Substitutions in a minibinder against the bacterial ribonuclease VapC

The target is VapC, with the sequence MIAADTSLLVAGFATWHEAHEVAHGLVRERPFVPAHVALETYSVLTRLPPPHRVPAKVAGDFVRRVIEGRILVPPDDVFDEVIRLAARRQISGGAIFDAFIALTVLRNGATLSTRDRRALRTYEAVGVRYELLDLG

The starting minibinder is MTLEEILKKIKEGKVTEEEVEEYFLYIGGNPFLSKEERIEFYKKVVKAIKEEGNEEGLKVAVKQLKMSFKEKTVKEILQ

A model of the two together, with the target as the first chain:
Amino acid sequence: MIAADTSLLVAGFATWHEAHEVAHGLVRERPFVPAHVALETYSVLTRLPPPHRVPAKVAGDFVRRVIEGRILVPPDDVFDEVIRLAARRQISGGAIFDAFIALTVLRNGATLSTRDRRALRTYEAVGVRYELLDLG
Amino acid sequence: MTLEEILKKIKEGKVTEEEVEEYFLYIGGNPFLSKEERIEFYKKVVKAIKEEGNEEGLKVAVKQLKMSFKEKTVKEILQ
Repeated sequence: MIAADTSLLVAGFATWHEAHEVAHGLVRERPFVPAHVALETYSVLTRLPPPHRVPAKVAGDFVRRVIEGRILVPPDDVFDEVIRLAARRQISGGAIFDAFIALTVLRNGATLSTRDRRALRTYEAVGVRYELLDLG
Repeated sequence: MTLEEILKKIKEGKVTEEEVEEYFLYIGGNPFLSKEERIEFYKKVVKAIKEEGNEEGLKVAVKQLKMSFKEKTVKEILQ
């Protein structure tokens, strides 16, 4: 079971992205999508600077298509657990969302596929299995 | 949105520059199309835009293609 983070889905959409072809190929294999990643992907795509900003309708259609039958829902107790973990491991700022994604994936027994080297410290602190996808 | 729906809208005429941009993003971001399938879809869309004489739409299409492909591929699609 493979899950994708936001870095993978954004690259898989964005035809101008250096890693687009590799990421798109993986998105075609229908990875699972943590619930937070769905919303974050929409947010990122609709906030890109011109000329890359994606219209809301297009971003919404993409996200809905990739998440269909593939959503990983965080169990109810993940919120308390992620906050406790973040405090204990000194995970702060936006990294708490990376921890939330990682814990959702871990609790669903999946492996997280990612291109985001900056998130790896957080993924390791949570203990999720992950695969870093290089350009080659 | 399907390729048939996109082509129908273009042939009905008067698609805006924003709509053309959206069609290219729908095709490019489609998670179920191979690269080769996306190129074939782009060729059909460009042909329809040209047949309608939509010069502003064609400028948008060229801009979108140049963001996504190297010059050789862009020329192939625009033929």

Every structure and outcome here comes from calculation, and no affinity has been measured.

Candidate 1. We change the binder's phenylalanine 32 to leucine, which is predicted to be neutral. This loop position keeps its packing against target Arg65 but lets go of Arg30. Binder Tyr26 also leaves Val58, while the backbone of binder Leu33 gains a hydrogen bond to Arg28. Gains and losses may simply balance, and the starting design remains the parent.

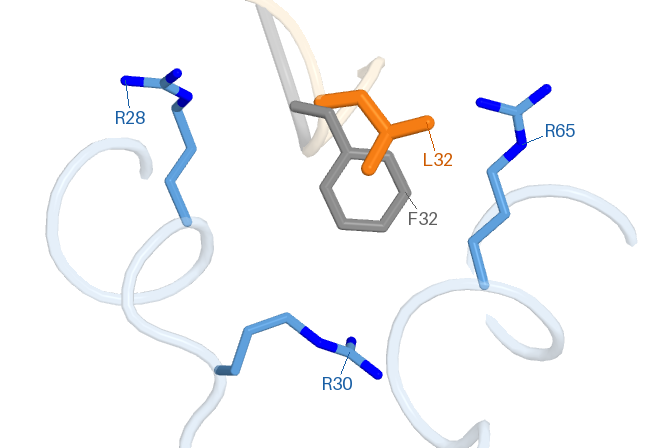
Phenylalanine 32 to leucine near target Arg28, Arg30 and Arg65, with the old side chain gray, the new one orange and the target's residues blue. These views use one predicted model apiece and draw its polar contacts as dashes; the description keeps to bonds found in a majority of the models.

Candidate 2. Serine 34 to glycine leaves predicted binding about the same. Either residue only grazes target Arg28, so the serine hydroxyl probably contributes little. Binder Arg38 loses its packing on His24 without evident cost. We keep the parent.

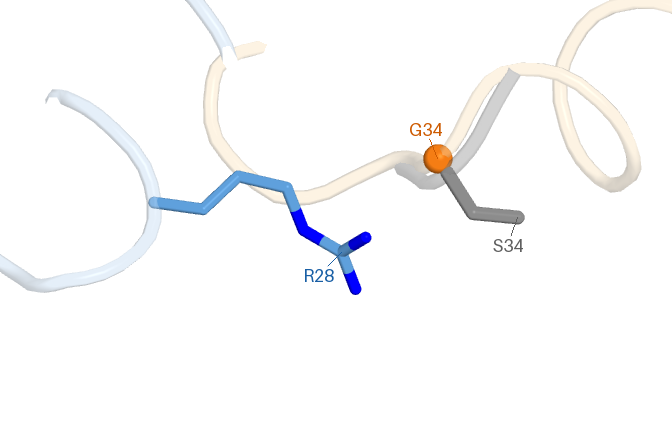
Serine 34 to glycine, beside target Arg28.

Candidate 3. With proline 31 to tyrosine, the predicted effect is neutral. Proline rests on target Phe62, Arg65 and Val66. Tyrosine trades Val66 for Phe13 and Asp61, and forms hydrogen bonds with His24, Asp61 and the Phe62 backbone. But contacts along the binder's second helix shift, with Glu22 leaving Pro55 and Leu25 leaving Phe13, perhaps offsetting the gain. Proline stays.

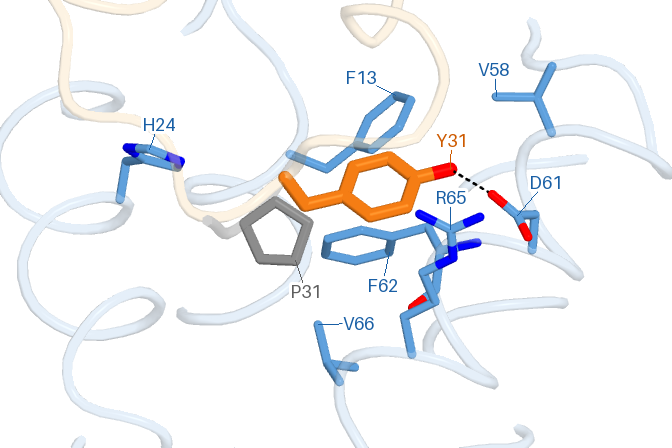
Proline 31 to tyrosine, with target Phe13, His24, Asp61, Phe62, Arg65 and Val66.

Candidate 4. Glutamate 21 to phenylalanine, together with tyrosine 26 to methionine, is predicted to be beneficial. Both sit in the second helix. Glutamate hardly reached target Pro51, whereas phenylalanine packs on Pro55. Methionine keeps tyrosine's contact with Val58 but not Asp61, and binder Leu25 now reaches Val54. Better nonpolar coverage of this patch is a plausible reason, though we cannot credit either substitution alone. This becomes the parent.

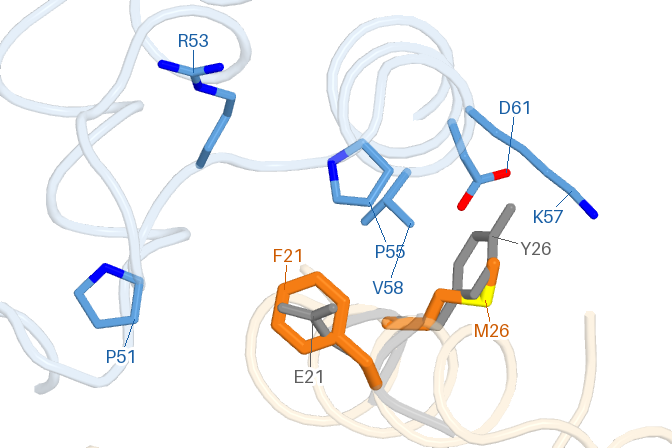
Glutamate 21 to phenylalanine and tyrosine 26 to methionine, near target Pro51, Pro55, Val58 and Asp61.

Candidate 5. Predicted binding is stronger when we change methionine 67 to arginine. From the fourth helix, both side chains pack on target Pro51, so the contacts do not explain the gain. Arginine may suit a partly exposed position, offering a long aliphatic stem and a tip that favors water. We carry it forward.

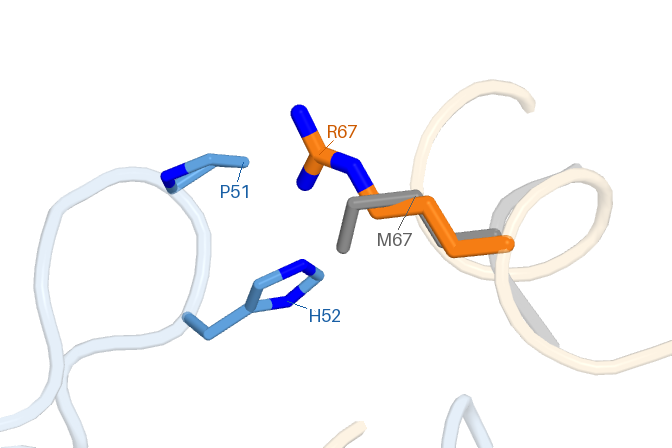
Methionine 67 to arginine, beside target Pro51 and His52.

Candidate 6. Methionine 1 to alanine is disfavored by the calculation. Both residues merely brush target Arg65, and the interface offers no clear explanation. The larger side chain might help to position the binder's amino terminus. We retain methionine.

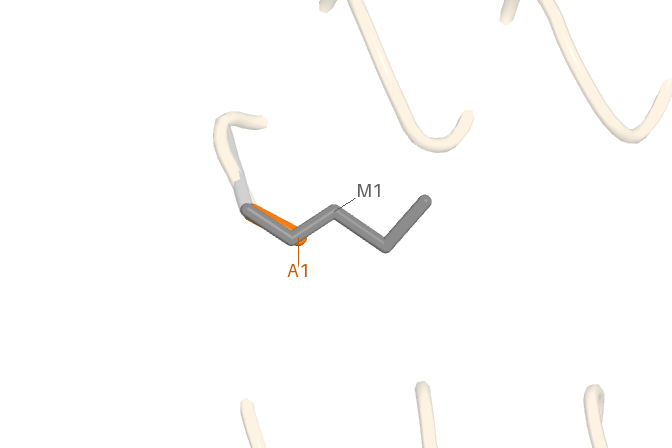
Methionine 1 to alanine, with no target residue close enough to be drawn.

Candidate 7. Asparagine 30 to histidine is expected to give a much stronger binder. This loop position keeps its backbone hydrogen bond to target His24, and the differences appear elsewhere. The backbone of binder Met1 now bonds to Asp61 and Arg65, binder Met26 packs on Lys57, and binder Leu25 leaves Phe13. Histidine may therefore act indirectly, by adjusting how the binder sits. This is our new parent.

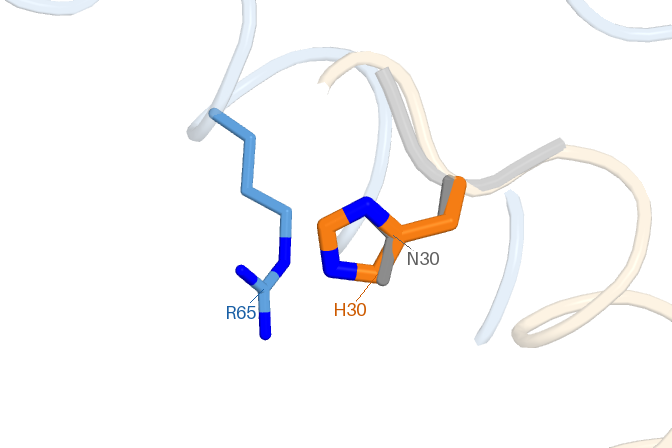
Asparagine 30 to histidine, near target Arg65.

Candidate 8. Serine 34 to leucine is predicted to be deleterious. Leucine packs on target Arg28, which serine only skimmed. The backbone of binder Phe32 also bonds to Arg28, and binder Leu25 regains Phe13. These added contacts do not explain the loss. Since glycine was tolerated earlier, this loop position may prefer a small residue. Serine stays.

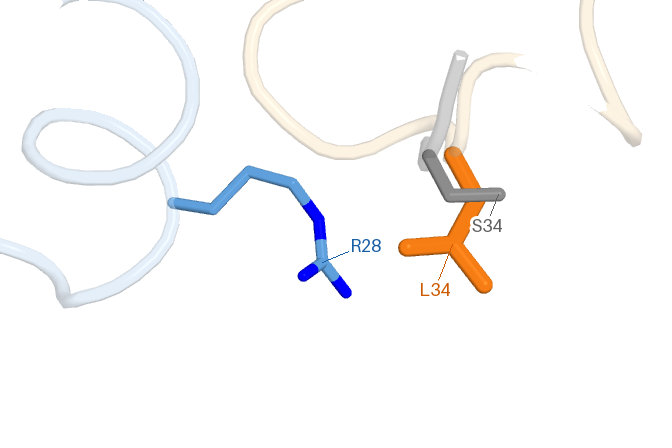
Serine 34 to leucine, beside target Arg28.

Candidate 9. For proline 31 to aspartate, predicted binding is much weaker. Aspartate makes a salt bridge with target Arg65 but gives up proline's packing on Phe62, Arg65 and Val66. Binder His30 gains contact with Arg65, while Leu25 loses Val54, Met26 loses Lys57, and Arg38 loses its hydrogen bond to His20. A charge pair seems a poor exchange for covering this largely nonpolar patch, and the parent stands.

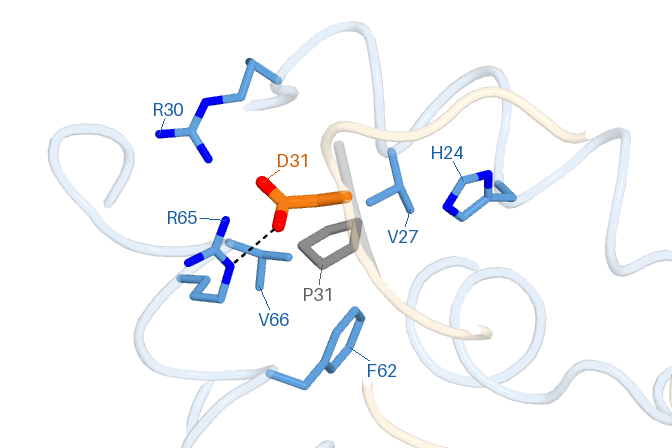
Proline 31 to aspartate, with target Phe62, Arg65 and Val66 among the surrounding residues.

Candidate 10. The calculation disfavors histidine 30 to serine. The backbone hydrogen bond to target His24 survives, but the one from binder Met1 to Arg65 disappears. Asparagine, histidine and serine all make the His24 bond, so histidine's advantage probably lies in how its ring supports the nearby structure. We keep histidine.

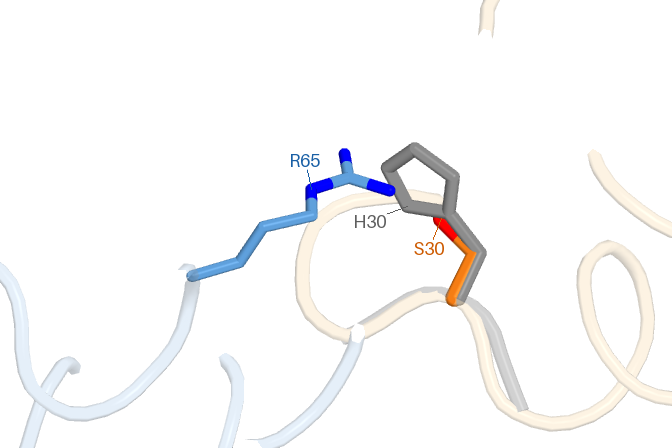
Histidine 30 to serine, near target Arg65.

Candidate 11. Glutamine 64 to glycine has a strongly deleterious predicted effect. Glutamine only brushes target Trp16, and glycine makes no lasting contact. Farther away, binder Met1 loses its bonds to Asp61 and Arg65, and binder Met26 leaves Lys57. Glycine tends to destabilize helices, so it may loosen the fourth helix and shift the whole binder. The parent is unchanged.

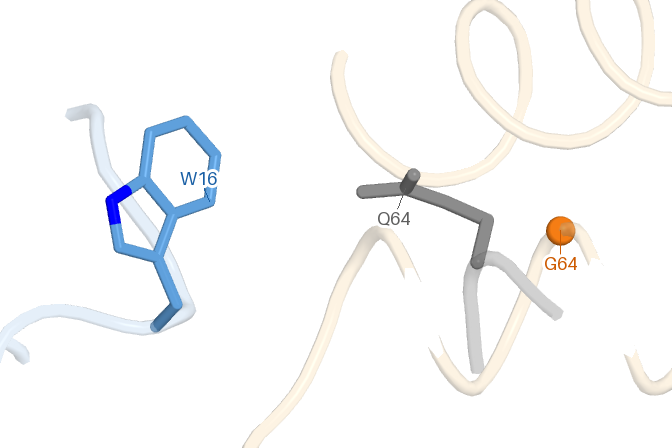
Glutamine 64 to glycine, near target Trp16.

Candidate 12. We combine leucine 25 to lysine with methionine 26 to leucine, and expect a much weaker binder. Leu25 lay against target Trp16, Val54 and Pro55, whereas lysine packs only on Val58. The new Leu26 keeps Val58 and swaps Lys57 for Asp61, while binder Met1 loses its bond to Asp61. A charge on a hydrophobic patch is a likely problem, but the pair does not isolate it. Neither substitution is kept.

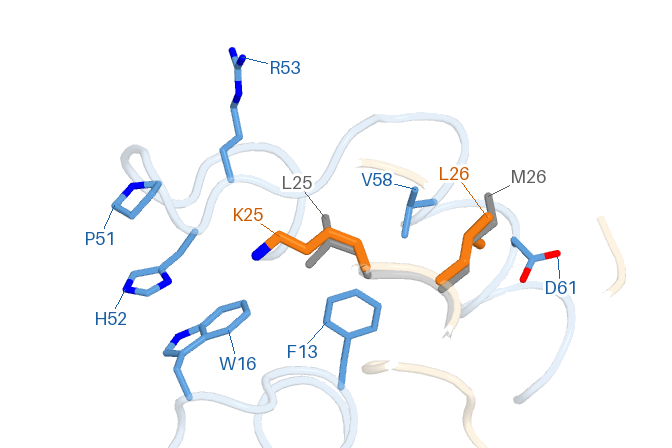
Leucine 25 to lysine and methionine 26 to leucine, near target Trp16, Val58 and Asp61.

Candidate 13. Arginine 67 to alanine is strongly disfavored by the calculation. Packing on target Pro51 gives way to glancing contact with Trp16 and His52. Binder His30 gains Arg65 and Phe69 gains Thr15, but the Met1 hydrogen bonds and the Met26 contact with Lys57 vanish. Methionine and arginine both reach Pro51, which suggests that length matters here. Arginine stays.

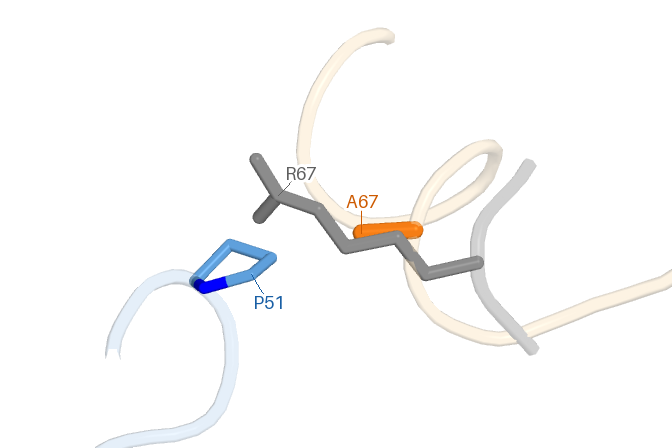
Arginine 67 to alanine, beside target Pro51.

Candidate 14. Pairing methionine 1 to asparagine with leucine 25 to isoleucine makes predicted binding weaker. Position 1 loses its bonds to target Asp61 and Arg65, although binder Thr2 and His30 now bond to Arg65. Isoleucine packs on Phe13 and Val58 instead of Trp16, Val54 and Pro55, perhaps because it branches closer to the backbone. Either substitution could be responsible, and we keep neither.

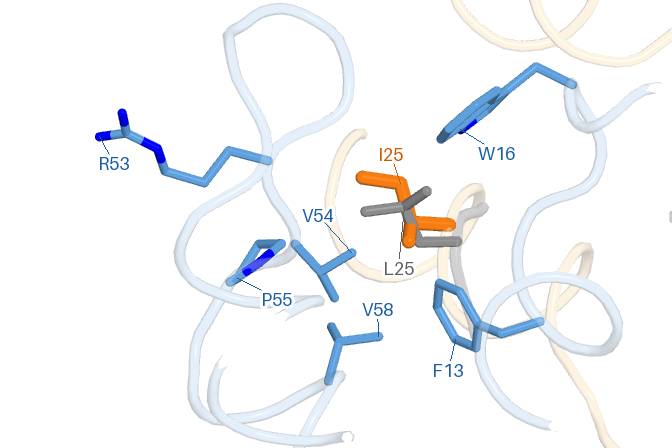
Leucine 25 to isoleucine, with target Phe13, Trp16, Val54, Pro55 and Val58.

Candidate 15. Proline 31 to aspartate, now with lysine 35 to alanine, is predicted to be highly deleterious. Aspartate forms salt bridges with target Arg30 and Arg65 and touches Val66, but not Phe62. Alanine, in the third helix, gives up lysine's packing and salt bridge with target Glu21. Aspartate alone already carried a large penalty, so we cannot tell what losing the lysine costs. The parent is retained.

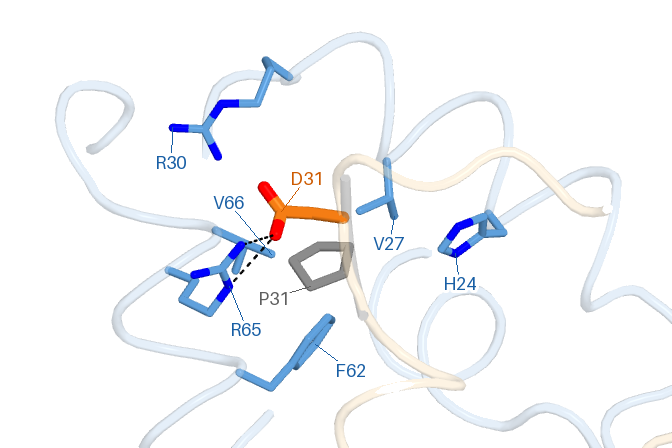
Proline 31 to aspartate, with target Arg30, Phe62, Arg65 and Val66.

Candidate 16. With proline 31 to methionine, we expect a far weaker binder. Methionine packs on target Val27, Arg30, Arg65 and Val66, but misses Phe62. Binder Met1 also loses Asp61, and Met26 loses Lys57. Being nonpolar is apparently not enough. Tyrosine, tolerated in an earlier parent, shares proline's contact with Phe62, which aspartate and methionine lack, so that contact may be what matters. Proline stays.

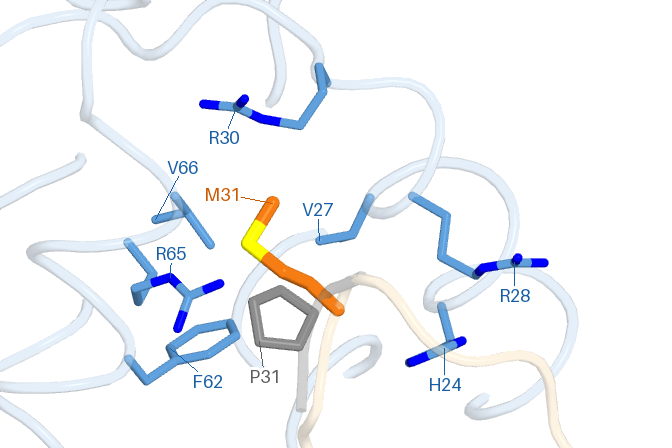
Proline 31 to methionine, with target Val27, Arg30, Phe62, Arg65 and Val66.

The best design overall is candidate 7, which carries Phe21, Met26, His30 and Arg67. Its modelled interface is confident, and its predicted binding is much stronger than that of the starting design.

Its sequence is MTLEEILKKIKEGKVTEEEVFEYFLMIGGHPFLSKEERIEFYKKVVKAIKEEGNEEGLKVAVKQLKRSFKEKTVKEILQ

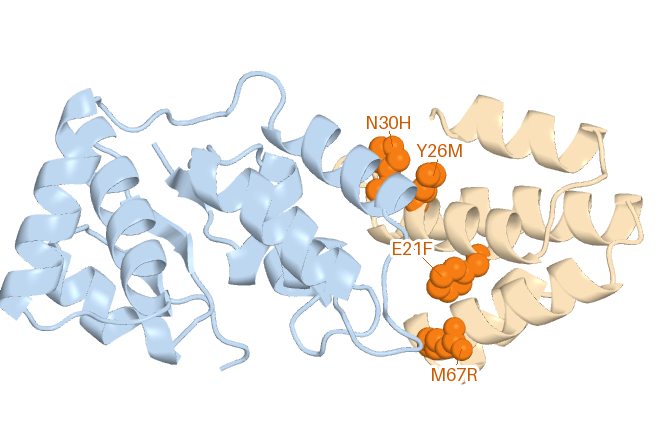
The whole final complex, with the target pale blue, the binder pale orange and the side chains that differ from the start as orange spheres.

So what does VapC want? The predictions favor nonpolar side chains over target Trp16, Val54, Pro55 and Val58, supplied by binder Phe21, Leu25 and Met26, although these were only varied in pairs. In the binder's loop, they favor histidine at 30, a residue at 31 that reaches target Phe62, as proline does, and a small residue at 34. Position 67 does best with a long side chain against target Pro51, arginine above methionine, and position 1 does best as methionine.

Polar contacts complete the modelled interface, though their individual value is untested. Binder Lys35 pairs with target Glu21, Arg38 bonds to His20 and His24, and Ser68 bonds to Thr15.

The predictions argue against aspartate or methionine at binder position 31, serine at 30, leucine at 34, glycine at 64, alanine at 1 or 67, and, less certainly, replacing Leu25. On this surface, added contacts do not by themselves mean stronger predicted binding.